Student: A phenylalanine sits on a helix in the middle of this site on ribosome-binding factor A from Bacillota, with charged residues on either side. How does an antibody Fv fit around it?

The target is: MNNKRINRISEEVKKALSYIISNDLKDPRISPMTSVTHVDVTGDLRYAKVYISVLGNEREKDNTIKGLESAKGFIRNEIGDKVDLRYIPEPIFQLDESIERGIYMSKLIDKVNKKDKRGSTDE

The starting Fv is: VH: QVQLVQSGAEVKKPGASVKVSCKAFGYTFTDFDIHWVRQAPGQGLEWVGWIKPKNGRTNYAQKFQGRVTMTRDTSISTAYMELSRLRSDDTAVYYCARLLGGYYALAIWGQGTMVTVSS VL: DIQMTQSPSSVSASVGDRVTIACRASESIFYSLNWYQQRPGKAPQLLIYAADMLQSGVPSRFSGSGSGTDFTLTINSLQPEDFATYYCQQGNNSPLTFGGGTKLEIK

Here is the predicted structure of the unmutated complex.
Amino acid sequence: MNNKRINRISEEVKKALSYIISNDLKDPRISPMTSVTHVDVTGDLRYAKVYISVLGNEREKDNTIKGLESAKGFIRNEIGDKVDLRYIPEPIFQLDESIERGIYMSKLIDKVNKKDKRGSTDE
Amino acid sequence: QVQLVQSGAEVKKPGASVKVSCKAFGYTFTDFDIHWVRQAPGQGLEWVGWIKPKNGRTNYAQKFQGRVTMTRDTSISTAYMELSRLRSDDTAVYYCARLLGGYYALAIWGQGTMVTVSS
Amino acid sequence: DIQMTQSPSSVSASVGDRVTIACRASESIFYSLNWYQQRPGKAPQLLIYAADMLQSGVPSRFSGSGSGTDFTLTINSLQPEDFATYYCQQGNNSPLTFGGGTKLEIK
């Protein structure tokens, strides 16, 4: 299977997962600050690597992954309702902290810029 | 009160079909999948399949594929399971059950329907 | 299909005892493990979902633990009403599969 088809399938699965996590799961362990950042479906279509961003502390992140892993069978079946695939890949959930790293770096840059502006004004 | 109420006991001969009903009360019928599980006398639990009341989509255990048909009537909040070409080893209590929501955990169970298949 | 193996198949215990029931899956089911209680002549009732989440209305003496392939149901301070058969069930893959059951007898 070529990379263009795999990428298309990955995007369709990502859209389905985003909807399912936001609307179909009622597990309180899953943080409302949860999003699917990207999905990589394996070339054999057996697995979907699902990267999850959770804005929160380590407990909230761990609880969200635990909740998603508890619902894997349900989630996989709901993907089948939304994506036309002969075989539905098994989701494997992983934390993606790249969004949090970006926010942290932005706040750090803002603090440095404010310090620099105050220092210049004091001169 | 949330509950599932099933149709009464049935006695059938081998080769016949049986259709068991499961009426939902106290919740929005189309919001939750209905599963069917059976239990032969003195035996454990065996999953038969599920139906999504919202759209009628079904999933059956391979053992029952070709012999089981699950349907629903959303106007009366009722799910049905029909099992055809009955054999004596289909003798069991048949349960309908509703998911907890977002899990394949069966939170609400009907009272069960005894189906006896005998010559 | 994922095979679910329960042990022991039966256990006798006294009121007030702590009882532990084991469930093993033939492959990883992560946290997709549920526990049911079935009293004689009754439908099963959900006790614990998602390995360790206590269902509403279930007494706190029941608890679940485990992940992956090995799971445990624990009953602390056993009561007379706990006489029943207990089943584990995996919800990770279709078909849903149940353990063979553990019959708990109160001495």

Tutor: All structures and binding outcomes here come from computation, and none from measurement. Numbering is sequential along each chain, and antibody residues carry VH or VL, so unmarked ones are the target's.

Your phenylalanine is Phe74, and VH Leu99 and VH Tyr104 rest against it. On one side, VH Lys52 and VH Arg57 meet the acidic patch of Glu78 and Asp81. On the other, CDR-L1 lies along the helix from Lys66 to Lys72, while VH Tyr103 reaches the loop carrying Asp27 and Arg29.

Student: The first step is VL G91S, in CDR-L3. What happens?

Tutor: Predicted affinity stays about the same. The glycine only grazes Gly73 and Phe74, and the serine grazes just Gly73. VH Tyr103 also loses its packing against Ser70, at no evident net cost. The starting design remains the current lead.

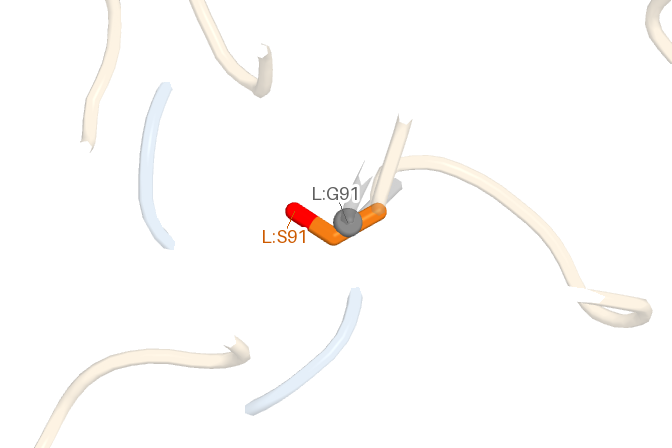
VL G91S is shown with the old side chain gray and the new one orange; target residues, blue in these close-ups, are too distant to appear here. Here and below, any dashes link polar atoms that lie close in one sampled model; the discussion ignores those that don't recur across predictions.

Student: What about VH G102R, in CDR-H3?

Tutor: The modelled interaction gets much weaker, and the mutation is dropped. The glycine lies just within reach of Asp24, Leu25, Ala71 and Phe74. With arginine, the complex has no reliable predicted arrangement, so there are no new contacts to interpret. Possibly a long, charged side chain fits poorly between the target's loop and helix.

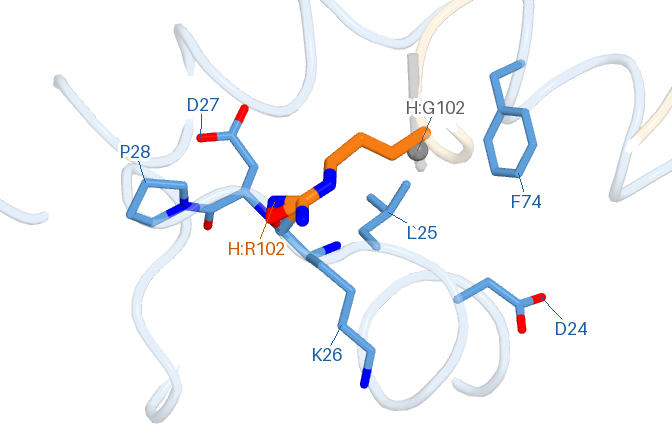
VH G102R is shown with target Asp24, Leu25, Lys26, Asp27, Pro28 and Phe74.

Student: And VH R57V, in CDR-H2?

Tutor: Predicted affinity falls sharply, so the arginine stays. It forms a salt bridge with Asp81, which a short, uncharged valine cannot do. Losing that bridge is a likely cause, though this variant cannot be placed on the target with any certainty either.

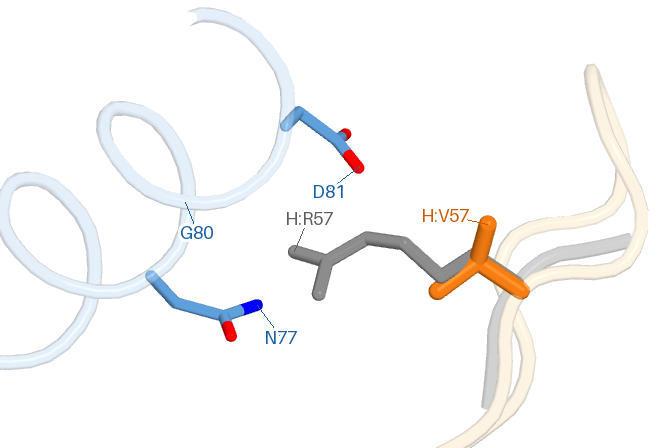
VH R57V is laid onto the earlier design's pose, beside target Asn77, Gly80 and Asp81.

Student: How does VH G101Q, in CDR-H3, fare?

Tutor: It is expected to help, and this variant becomes the current lead. The glycine hardly reaches Lys26, whereas glutamine lies against it and hydrogen-bonds to the backbone of Asp24. Elsewhere, VH Trp50 loses its packing with Asn77, as does VH Leu99 with Phe74. The new hold on the target's loop seems to outweigh those losses.

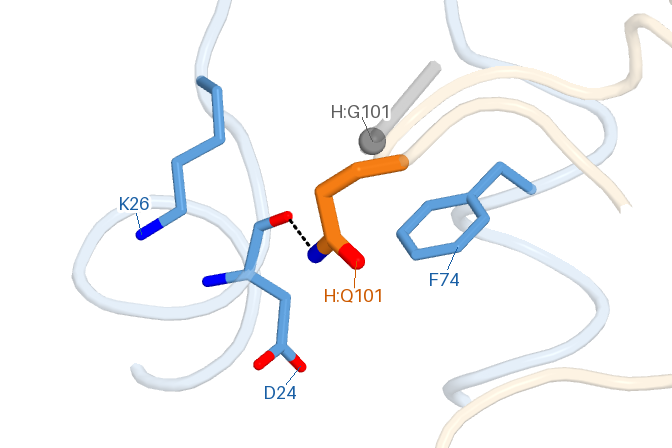
VH G101Q is shown with target Asp24, Lys26 and Phe74.

Student: The next step is VL N93R, in CDR-L3. What does it do?

Tutor: The modelled interaction is essentially unchanged, and the mutation is not carried forward. Asparagine and arginine both merely skim Arg76 and Glu90. An arginine could in principle pair with Glu90, but no salt bridge appears.

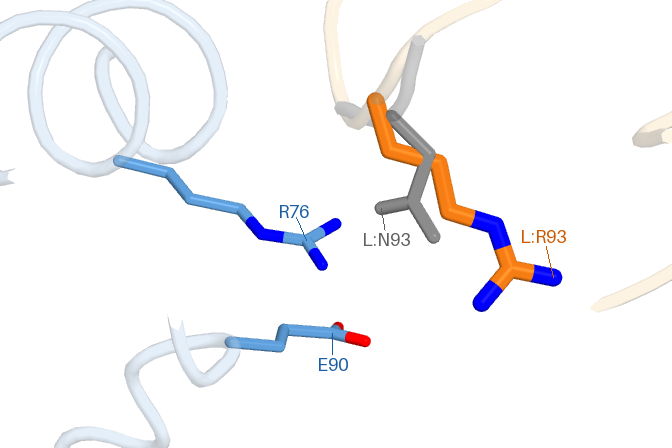
VL N93R is shown with target Arg76 and Glu90.

Student: What comes of VH Y104N, in CDR-H3?

Tutor: Predicted affinity rises, so it joins VH G101Q in the current lead. Tyrosine covers Gly73, Phe74 and Asn77, while asparagine keeps only the contact with Phe74. That smaller footprint does not explain the gain. Perhaps the ring is a little bulky for this spot, and a compact side chain lets CDR-H3 settle more comfortably against the helix.

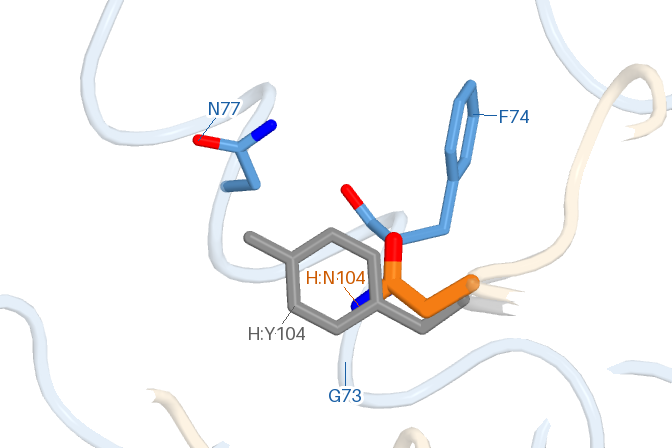
VH Y104N is shown with target Gly73, Phe74 and Asn77.

Student: And VL N92S, back in CDR-L3?

Tutor: That is expected to hurt, so the asparagine is kept. It brushes Lys72, Gly73 and Glu90, and the shorter serine no longer reaches Glu90. Length may matter, but contacts this faint give no firm explanation.

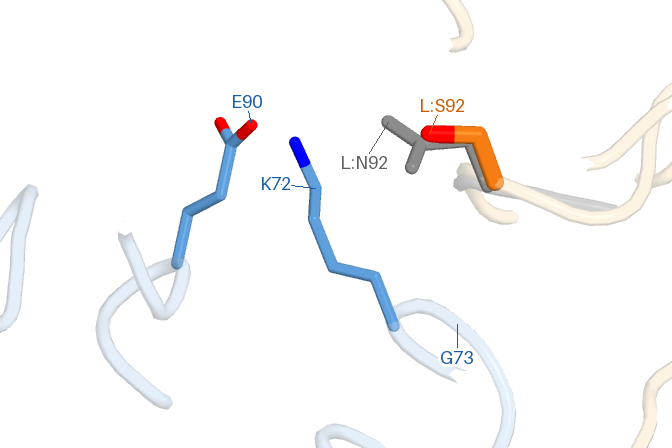
VL N92S is shown with target Lys72, Gly73 and Glu90.

Student: What happens with VH Q101P?

Tutor: The modelled interaction gets weaker, and glutamine stays. Proline still rests against Lys26, but it has no donor for the hydrogen bond to the Asp24 backbone. Glycine lacks that bond too, which suggests that glutamine's polar reach is useful. Proline may also restrict the shape of CDR-H3.

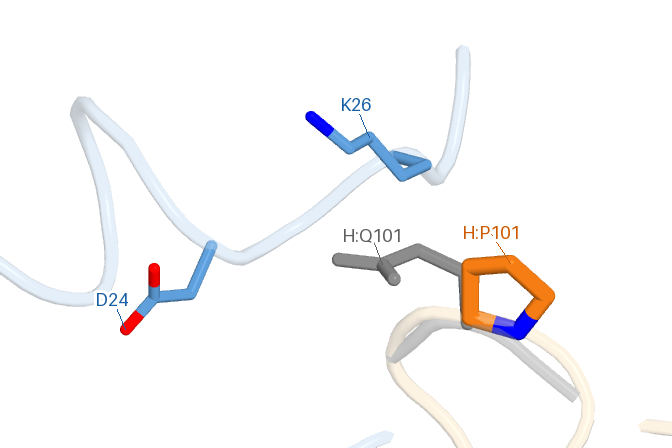
VH Q101P is shown with target Asp24 and Lys26.

Student: How about VH L99N, at the start of CDR-H3?

Tutor: The modelled interaction gets stronger, and the current lead takes on this mutation. By now the leucine makes only glancing contact with Phe74, and so does the asparagine. The differences appear in CDR-H2. VH Lys52 gains packing against Asn77, while VH Arg57 moves its hydrogen bond from the backbone of Gly80 to that of Asn77 and settles against Gly80. The benefit may therefore be indirect, through a small change in how VH sits.

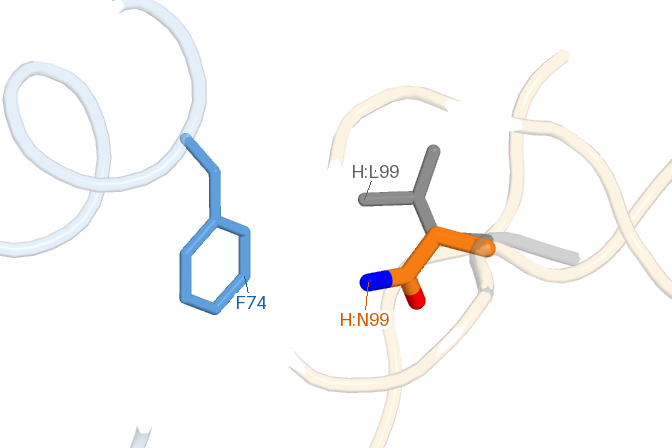
VH L99N is shown with target Phe74.

Student: What does VH K52N do in CDR-H2?

Tutor: Predicted affinity falls, and the lysine is retained. It lies against Asn77 and Asp81 and forms salt bridges with Glu78 and Asp81. Asparagine offers only a hydrogen bond to Asp81. A short, neutral amide appears to be a poor substitute for a positive charge that spans this acidic patch.

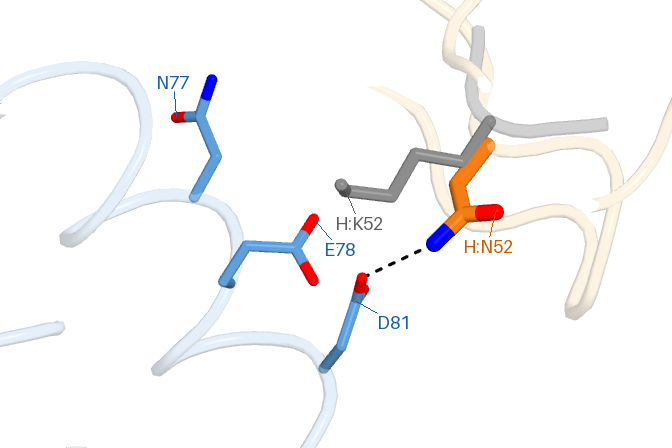
VH K52N is shown with target Asn77, Glu78 and Asp81.

Student: And VL Y31E, in CDR-L1?

Tutor: It is expected to hurt, so the current lead keeps its tyrosine. Both side chains lie against Lys66 and Ser70, but glutamate brings a negative charge close to Glu69 and gains no salt bridge with Lys66. Repulsion is a plausible cause, perhaps along with the loss of the broad aromatic surface.

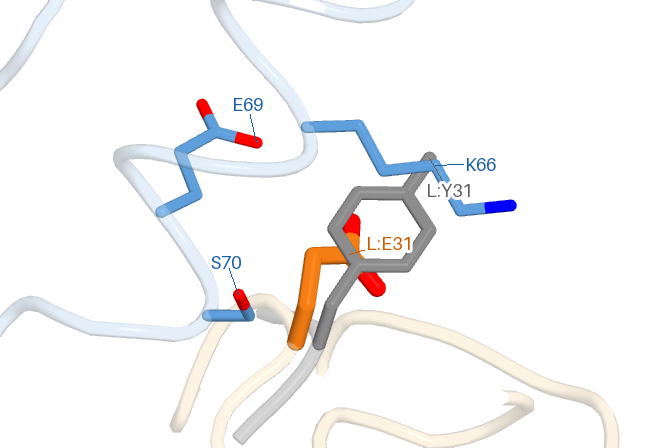
VL Y31E is shown with target Lys66, Glu69 and Ser70.

Student: Where does VH D33E, in CDR-H1, leave things?

Tutor: Predicted affinity holds roughly level, and the aspartate stays. The longer glutamate adds a hydrogen bond to Asn77, and VH Asn104 shifts its packing from Phe74 to Gly73. Either acid sits close to the like charge of Glu78, so the swap leaves that mismatch in place.

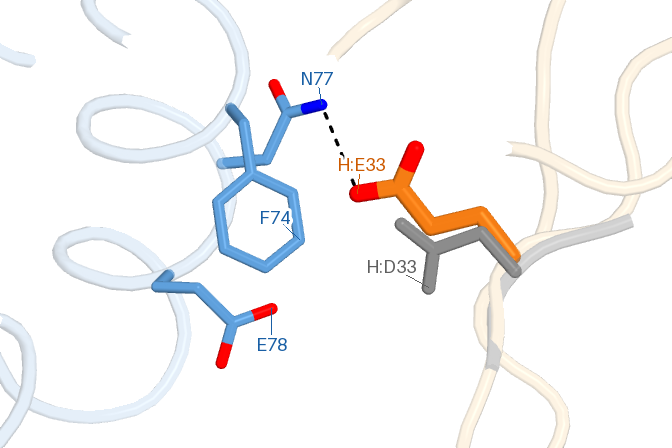
VH D33E is shown with target Phe74, Asn77 and Glu78.

Student: What is the result for VH G102W?

Tutor: The modelled interaction weakens, and the mutation is set aside. Where glycine makes only faint contacts, tryptophan presses against Leu25, Lys26 and Asp27. Relative to the current lead, VH Tyr103 also gains a hydrogen bond to Arg29 and packing against Ala71. However, VL Asp52 loses its salt bridge with Arg29, and VL Met53 comes away from Pro28. The large ring seems to gain its contacts at the expense of VL's hold on the same loop.

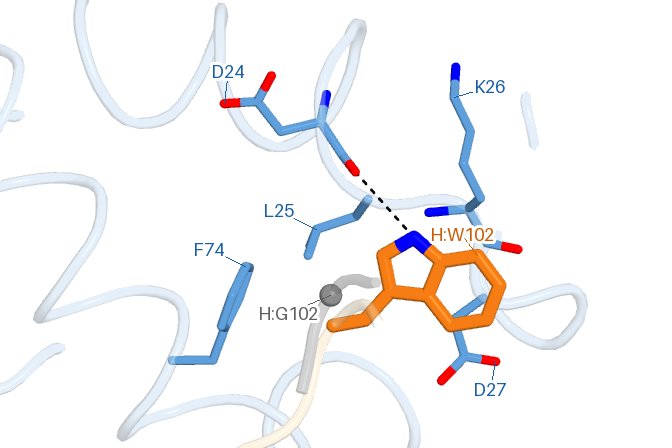
VH G102W is shown with target Asp24, Leu25, Lys26, Asp27 and Phe74.

Student: And VH G102K, at the same position?

Tutor: Predicted affinity falls a long way, so glycine remains. Lysine fills the space against Leu25 and Phe74, and VH Tyr103 again picks up Ala71. Those added contacts do not account for the drop, but tucking a charge against hydrophobic residues may be costly. Taken together, arginine, tryptophan and lysine suggest that this position tolerates bulk poorly, and positively charged bulk least of all.

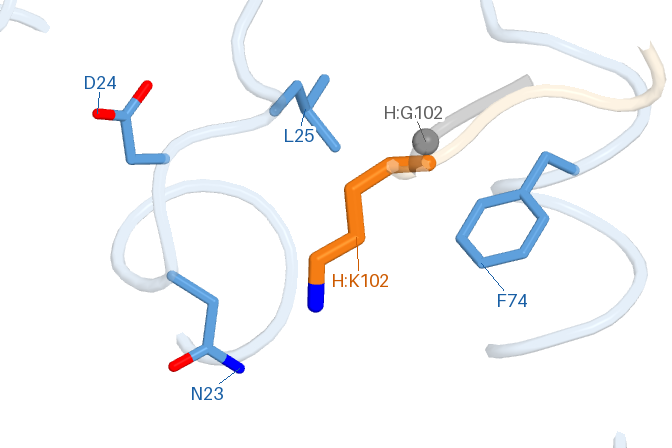
VH G102K is shown with target Asn23, Asp24, Leu25 and Phe74.

Student: Which design comes out best overall?

Tutor: The one carrying VH L99N+G101Q+Y104N, with VL unchanged. Its modelled interaction is far stronger than that of the starting design, and its interface is predicted with confidence.

Its sequence is: VH: QVQLVQSGAEVKKPGASVKVSCKAFGYTFTDFDIHWVRQAPGQGLEWVGWIKPKNGRTNYAQKFQGRVTMTRDTSISTAYMELSRLRSDDTAVYYCARNLQGYNALAIWGQGTMVTVSS VL: DIQMTQSPSSVSASVGDRVTIACRASESIFYSLNWYQQRPGKAPQLLIYAADMLQSGVPSRFSGSGSGTDFTLTINSLQPEDFATYYCQQGNNSPLTFGGGTKLEIK

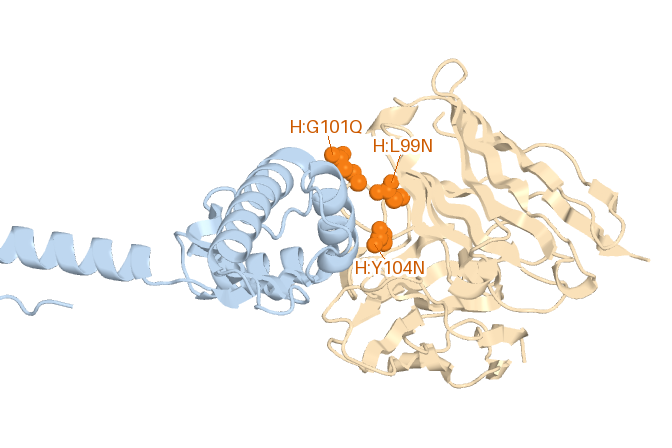
The whole final complex is shown with the target pale blue, the binder pale orange and the side chains of VH L99N+G101Q+Y104N as orange spheres.

Student: So what does this target want from a binder?

Tutor: The predictions favor long, positive side chains facing the acidic patch: VH Lys52 at Glu78 and Asp81, and VH Arg57 at Asp81. In the final structure, VH Lys54 and VH Asn55 join them there.

Around Phe74, they favor compact, polar asparagines at VH 99 and VH 104, with glycine at VH 102. Glutamine is preferred at VH 101, where it rests against Lys26, although its hydrogen bond to Asp24 does not appear in the final structure.

Along the helix, they favor aromatic VL Tyr31 against Lys66 and Ser70, and VL Asn92 beside Lys72. Other contacts include VL Phe30 against Glu69 and Lys72, VH Tyr103 at Asp27, and VL Asp52 bridging Arg29 and Lys66, though no step varies those positions.

The changes to avoid, as modelled, are removing positive charge from VH 52 or VH 57, putting bulk at VH 102 or proline at VH 101, shortening VL Asn92 to serine, and placing an acid at VL 31 beside Glu69.